The target is a recombinase family protein from Nocardia, possibly a single domain of it.

Target sequence: MRYKPAALGYLRCDVSGISQLWDETQVRRLAERFGYDFCGMVVFDPKSGRPPLARLKAQATRLDAEAVIVPSPDHFEGGQIPGSLVKQLDVITVHPEETYARRSMPPLRDLPPVPADGT

The starting design is a 65-residue minibinder: DNFVFYSDDDMEERFREQAKKFEEELEELLKNGASREEIRKFLRAFYRFLMMYAAFQRRRRRRRR

A model of the two together, with the target as the first chain:
């Protein structure tokens, strides 16, 4: 049997608001449905307004995670999936349910170019 | 710290923290004269929270016994 790939959840608490634990539950359920070993949730509370991409990547590396799962794109600055994140990890959204693959499928969808420094 | 990693530890504390957020939101809604839609949205979120908490409590009882 193959080892299950690991996935890490991510959300911004100011985006989820009073639905935070619901959003976490939906992230966990999607990870399980897709066959991931779900490692847990990273919860970010923006105080400086900078996205925590370097810390998120480091946490994923520490956990040997292959995917990051978020409740929606709104949890990233500008409502866009960071191209720098997709270069290292599959990024999966729950609503809408979409996968931004690190090694992309044939380009049936024109993903925007990786934004230059999406800080 | 504004970047926190949660495994399955401390779920009781997490539920208490979330309940506090619901109390704060309710206070704000009452203070600002919330619309019917805002109240309905709040109640739906709160019911989902209560259902999750009840499920969590059932799992803890089975583990303890």
């Amino acid at each position: 049997m193959r080892y299950k790939p690991a996935a890490l959840g991510y959300l911004r608490c100011d985006v989820s608001g009073i639905s935070q634990l619901w959003d976490e539950t939906q992230v966990r359920r999607l990870a399980e449905r897709f066959g991931y070993d779900f490692c847990g949730m990273v919860v970010f509370d923006p105080k400086s307004g900078r996205p925590p991409l370097a810390r998120l990547k480091a946490q994923a590396t520490r956990l040997d995670a292959e995917a990051v799962i978020v409740p929606s794109p709104d949890h990233f600055e500008g409502g866009q999936i960071p191209g720098s994140l997709v270069k290292q990890l599959d990024v999966i959204t729950v609503h809408p349910e979409e996968t931004y693959a690190r090694r992309s499928m044939p380009p049936l969808r024109d993903l925007p170019p990786v934004p230059a420094d999406g800080t | 710290d504004n970047f926190v990693f949660y495994s399955d530890d401390d779920m009781e504390e997490r539920f208490r923290e979330q309940a506090k957020k619901f109390e704060e939101e309710l206070e704000e809604l009452l203070k600002n004269g919330a619309s019917r839609e805002e109240i309905r949205k709040f109640l739906r979120a709160f019911y989902r929270f209560l259902m999750m908490y009840a499920a969590f409590q059932r799992r803890r009882r089975r583990r303890r016994r």

The site has two parts. A short binder strand pairs with the target strand from M41 to F44, laying binder F3 and F5 against mostly hydrophobic side chains. The binder's two helices meet a second target patch around I18, L21, W22 and E24. All structures here are computed, and each outcome reflects a predicted interface rather than a measured affinity.

## Variant 1: V4→H, M11→S, R48→F

The predicted consequence of V4→H, M11→S and R48→F for complex formation is a gain. On the binder's second helix, R48 hydrogen-bonds to target S19 and touches W22; F48 instead lies against L21, W22 and T25, a largely nonpolar surface suited to a ring. Binder H4 keeps the backbone bond to target V43, and position 11 makes no lasting contact either way. F48 is the likeliest contributor, though it is not isolated. All three swaps carry forward.

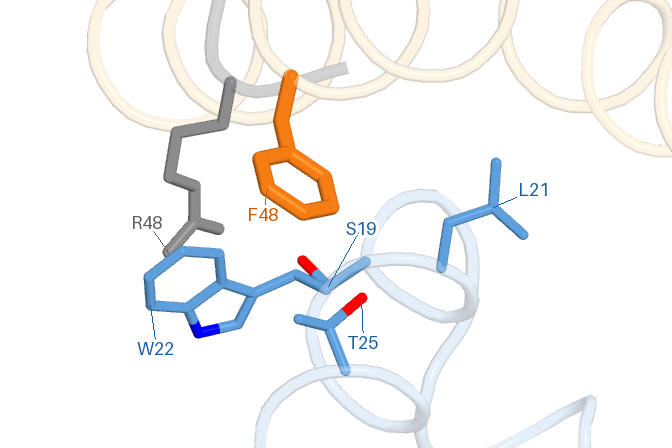
R48→F, with the old side chain in gray, the new in orange, and target S19, L21, W22 and T25 in blue. Dashes in these pictures mark polar contacts in a single prediction; the text goes by what most predictions agree on, which may be fewer bonds.

## Variant 2: M52→Q

The call for M52→Q is that predicted binding is about flat. Methionine and glutamine at this second-helix position both only graze target L21 and T25, which may be why added polarity matters little. M52 stays.

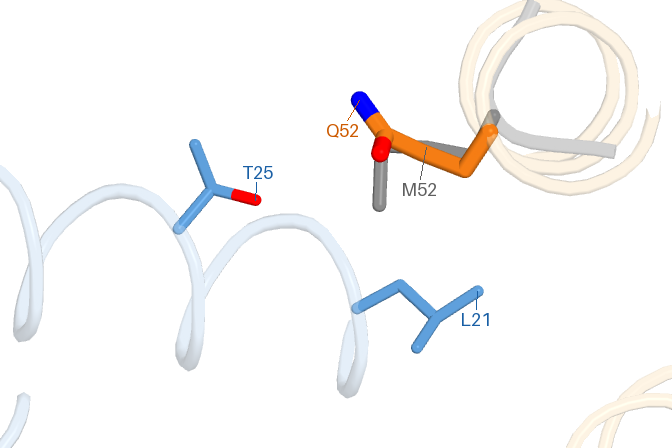
M52→Q beside target L21 and T25.

## Variant 3: Y6→E, M52→S

Following Y6→E and M52→S, the modelled complex is far less stable. In the binder strand, E6 keeps the backbone bond to target M41 but loses tyrosine's packing against V43 and brings a negative charge near E24. Binder S52 makes closer contact with target L21 and W22 than methionine does. Lost packing and repulsion at position 6 seem the likelier causes, and neither swap is kept.

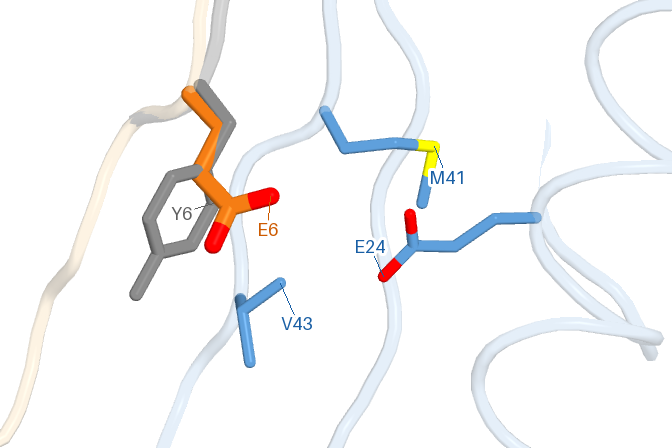
Y6→E with target E24, M41 and V43.

## Variant 4: F3→E, K21→L, K41→Q

The variant with F3→E, K21→L and K41→Q is predicted to bind far less strongly than the best design so far. Binder F3 nestles among target V42, F44, R55, L56 and Q59. Of these, E3 retains only F44 and R55, adding a hydrogen bond to S48 and a salt bridge to R50, while binder N2 loses its bonds to target D45.

On the helices, K21→L removes hydrogen bonds to target G17 and Q20, and K41→Q removes only marginal contact. The new polar links apparently cannot repay these losses, and the variant is dropped.

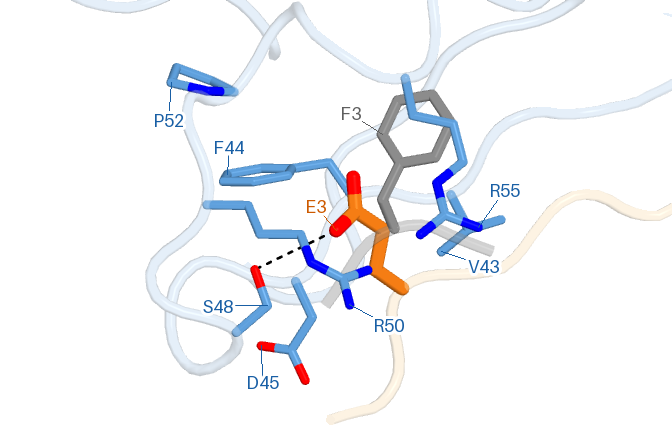
F3→E among target F44, D45, S48, R50 and R55.

## Variant 5: H4→F, Q18→W

For H4→F with Q18→W, the computed effect on complex formation is a loss. Binder position 4 keeps its backbone bond to target V43, and W18, on the first helix, touches target Q20 and L21 as glutamine does. Nearby, however, binder F15 leaves target L21, and binder K21 loses its hydrogen bonds. The bulky indole may disturb its neighbours. Neither swap is kept.

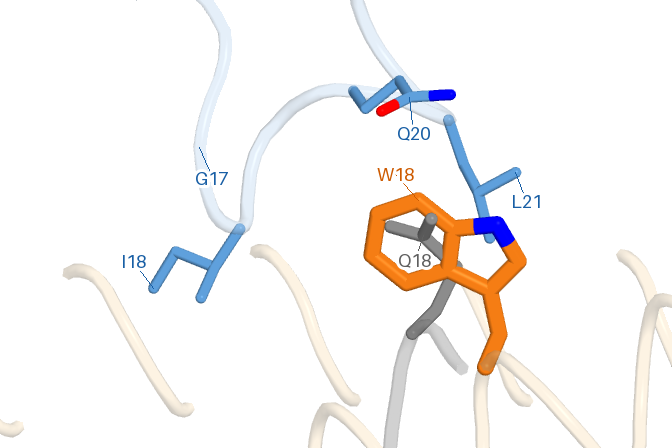
Q18→W near target G17, I18, Q20 and L21.

## Variant 6: F3→E, S7→G, A45→N

With F3→E, S7→G and A45→N, predicted binding is sharply down. Binder E3 again gives up target V42, L56 and Q59, this time hydrogen-bonding with R55. Loop position 7 remains at the fringe of the interface, and binder N45 adds a hydrogen bond to target S19. All three are discarded. F3→E is shared with variant 4, which suggests, without isolating it, that a carboxylate suits this hydrophobic pocket poorly.

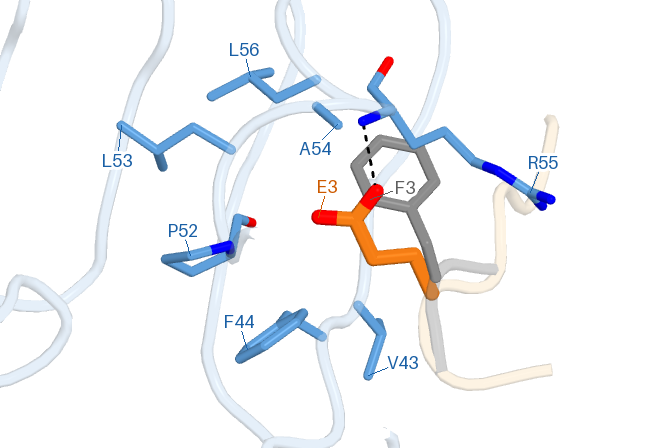
F3→E with target F44, P52, R55 and L56.

## Variant 7: N2→G, Q18→I

After N2→G and Q18→I, the complex is predicted to be less stable. Just before the binder strand, N2 touches target F44, D45 and S48 and uses its side chain to hydrogen-bond to R55 and the D45 backbone. Glycine keeps only the backbone pairing with D45. Binder I18 holds target L21 but loses Q20. Either loss could matter, and both swaps are set aside.

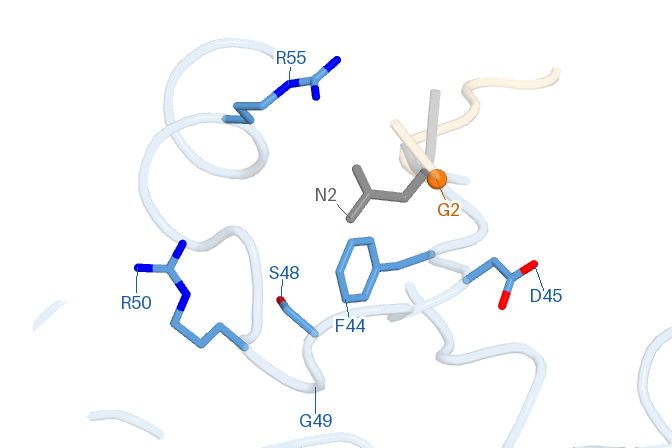
N2→G beside target F44, D45, S48 and R55.

## Variant 8: K21→W, F48→W

The K21→W and F48→W variant is expected to bind much less strongly than the best design so far. Beforehand, binder K21 hydrogen-bonds to target G17 and Q20, and binder F48 covers target L21, W22 and T25. The variant cannot be placed reliably on the target, so there are no new contacts to interpret, and crowding by the tryptophans is only a guess. K21 and F48 remain.

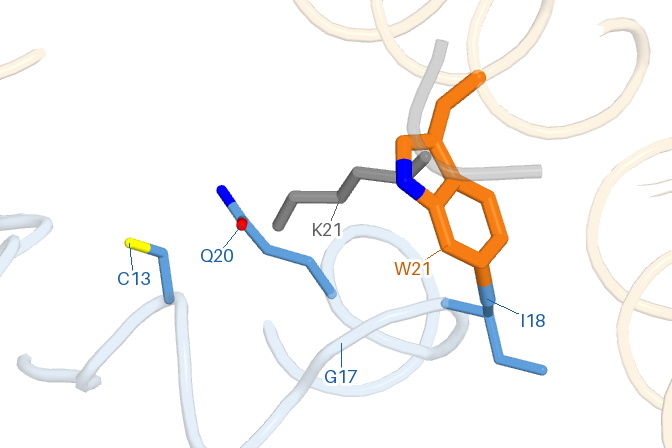
K21→W with target C13, G17, I18 and Q20.

## Variant 9: A45→H

A45→H brings a predicted gain in complex formation. From the second helix, alanine reaches only target I18, whereas histidine spans I18, S19 and W22. Binder K21 also gains a hydrogen bond to the backbone of target C13. This swap stands alone, so it earns the credit, probably because the ring fills space that a methyl group leaves open. H45 carries forward.

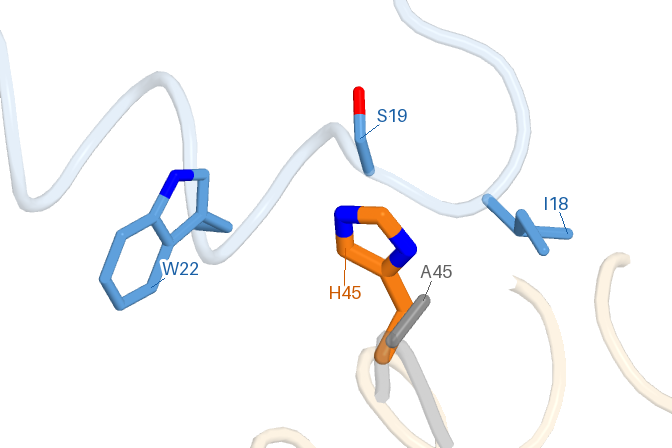
A45→H against target I18, S19 and W22.

## Variant 10: F48→I

The computed call for F48→I is that binding is far down. Isoleucine keeps contact with target W22 but loses L21 and T25. Hydrophobicity alone therefore seems insufficient: the shorter, branched side chain does not span the patch as the flat phenyl ring does. F48 stays.

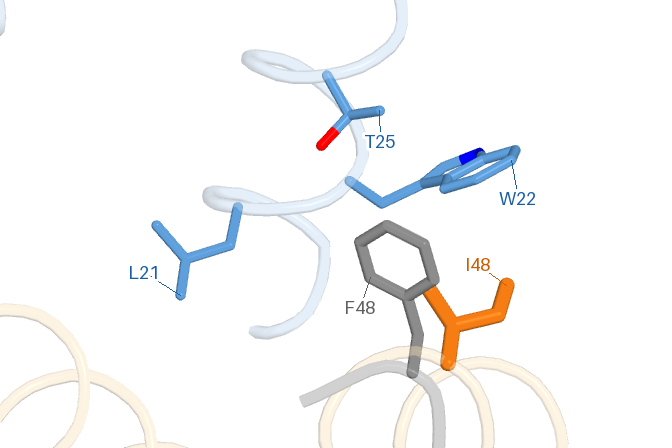
F48→I facing target L21, W22 and T25.

## Variant 11: S7→G

Following S7→G, the modelled complex is about equally stable. Either residue in this binder loop merely brushes target C39 and G40, so the hydroxyl appears dispensable. This also makes S7→G an unlikely cause of the loss in variant 6. The best design so far keeps S7.

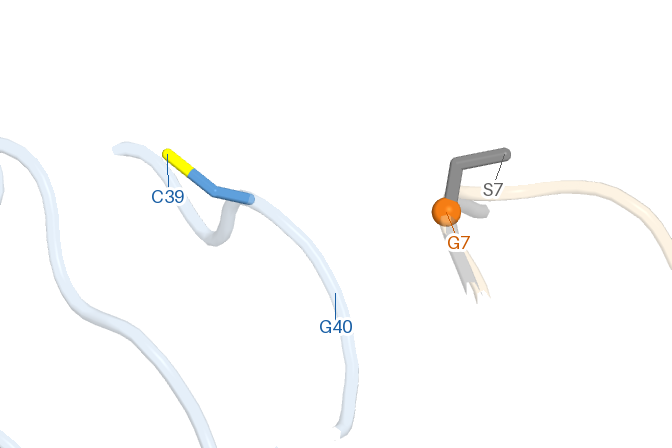
S7→G next to target C39 and G40.

## Variant 12: D1→N, Y6→R

With D1→N and Y6→R, the variant is predicted to bind less strongly than the best design so far. Neutralizing the binder's first side chain removes its salt bridge to target R55. Binder R6 keeps the backbone bond to target M41 and gains a salt bridge to E24, but loses the packing against V43. A complementary charge apparently does not cover the combined cost, and neither swap is kept.

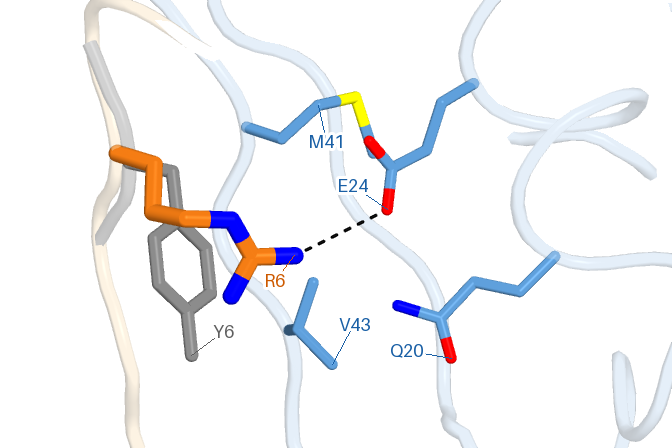
Y6→R with target Q20, E24, M41 and V43.

## Variant 13: F3→L

F3→L makes little difference to predicted complex formation. Leucine retains target V42, F44 and R55, and trades L56 and Q59 for P52. Set beside the glutamate variants, this suggests that the pocket needs a sizeable nonpolar side chain, though not necessarily an aromatic one. F3 stays.

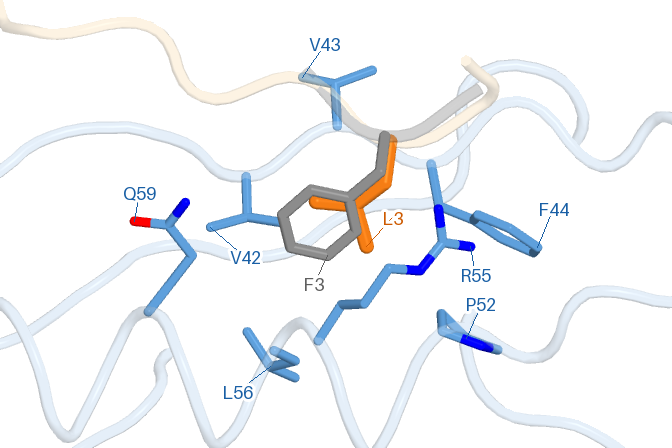
F3→L among target V42, F44, P52, R55, L56 and Q59.

## Variant 14: D10→Y, R44→F

For D10→Y with R44→F, predicted binding is up. Neither original residue has a lasting target contact. From the loop after the strand, binder Y10 now rests against target L21 and E24 and hydrogen-bonds to E24, while binder F44, on the second helix, meets target W22. Binder F15 and Q18 lose contact with target L21, but binder M52 gains it. Added packing, and perhaps less negative charge near E24, could explain the result. Both swaps carry forward.

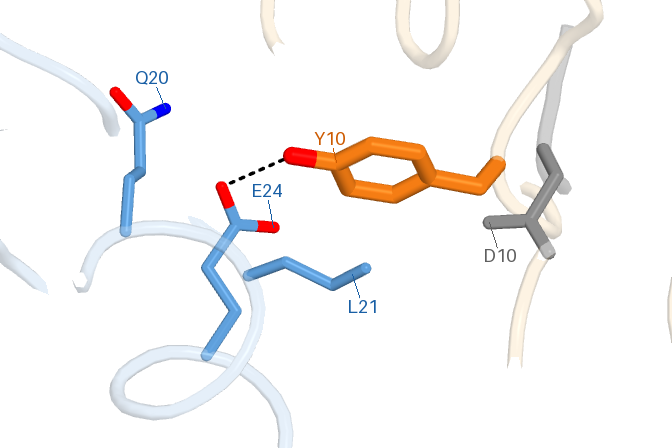
D10→Y beside target Q20, L21 and E24.

## Variant 15: Y6→T, Y10→H, F44→Y

After Y6→T, Y10→H and F44→Y, the computed complex is much less stable. Binder T6 keeps its backbone pairing but no longer reaches target V43. Binder H10 loses target E24 and only skims L21. Since binder Y44 still meets target W22, the two lost tyrosines are the likelier causes, though their shares cannot be separated. The variant is dropped.

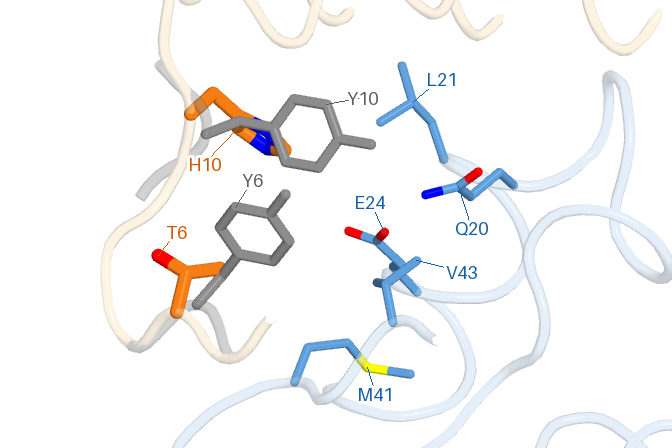
Y6→T and Y10→H with target L21, E24, M41 and V43.

## Variant 16: N2→L, H45→F, M52→V

The variant carrying N2→L, H45→F and M52→V is expected to bind less strongly than the best design so far. Binder L2 keeps the backbone pairing with target D45 and touches K47, but loses contact with F44 and cannot make asparagine's side-chain hydrogen bonds. Binder F45 and V52 retain their predecessors' contacts. That points tentatively to the missing amide at position 2. None of the swaps is kept.

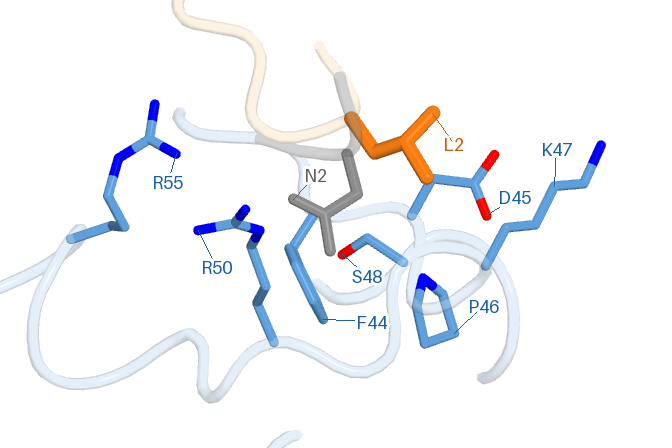
N2→L near target F44, D45, K47 and R55.

## Variant 17: H4→R, F44→L

Together, H4→R and F44→L leave predicted complex formation about unchanged. Binder R4 makes the same backbone bond to target V43 as every residue tried there. Binder L44 loses the ring's contact with target W22, and binder H45 slips off target I18. Unless arginine compensates, the ring at position 44 contributes little, hinting that Y10 matters more in variant 14. The binder keeps H4 and F44.

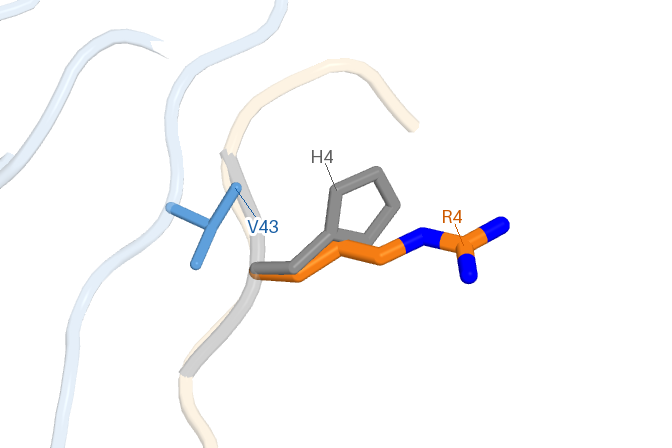
H4→R alongside target V43.

## Variant 18: E25→Y

The call for E25→Y is that modelled binding is essentially flat. Both side chains lean on target I18 from the first helix. Binder K41 gains contact with I18 as binder F42 loses it, so the ring seems to redistribute packing rather than add to it. E25 stays.

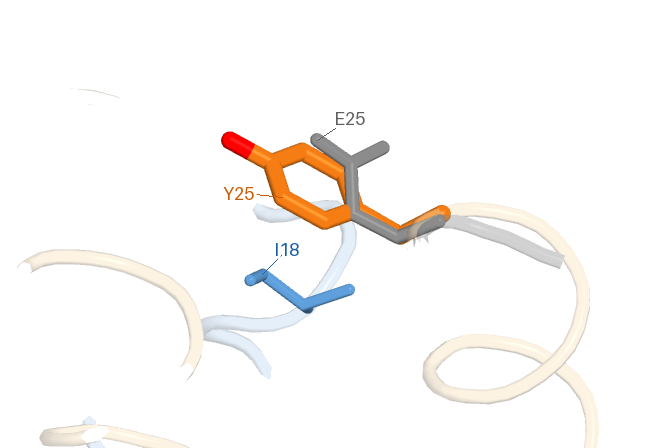
E25→Y beside target I18.

## The overall best design

Variant 14 is the best overall, carrying V4→H, D10→Y, M11→S, R44→F, A45→H and R48→F. It is predicted to bind far better than the starting design, and its interface is modelled with confidence.

Final sequence: DNFHFYSDDYSEERFREQAKKFEEELEELLKNGASREEIRKFLFHFYFFLMMYAAFQRRRRRRRR

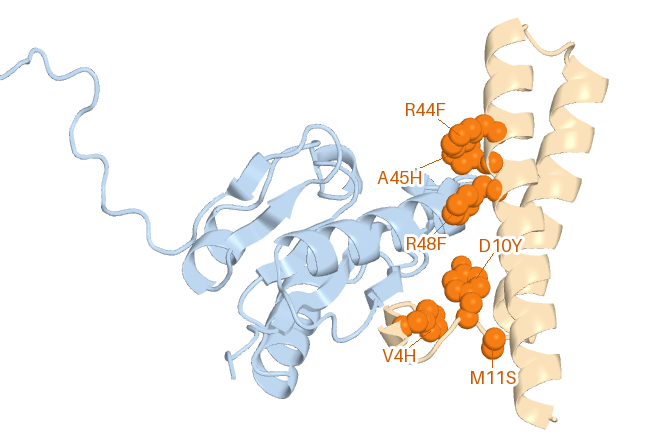
The whole final complex, with the target in pale blue, the binder in pale orange and the side chains that differ from the start as orange spheres.

## What this target wants from a binder

The predictions favor a binder backbone paired with target M41, V43 and D45, supported by side-chain packing. Binder position 3 takes phenylalanine or leucine, and F5, never varied, packs broadly against target residues including L8, M41 and L63. Evidence from combined swaps supports keeping binder N2 for its hydrogen bonds, Y6 over target V43, and binder Y10 against target L21 and E24. The salt bridge from binder D1 to target R55 may also help.

At the helical patch, single swaps give the clearest guidance: phenylalanine at binder position 48 to span target L21, W22 and T25, and histidine rather than alanine at position 45 to reach target I18, S19 and W22. Binder positions 4, 7, 25, 44 and 52 each tolerate at least one alternative.

The predictions argue against isoleucine at binder position 48. With less certainty, because other swaps accompany them, they also disfavor glutamate at positions 3 and 6, and hydrophobic replacements for binder Q18 and K21, both of which hydrogen-bond to target Q20 in the final design.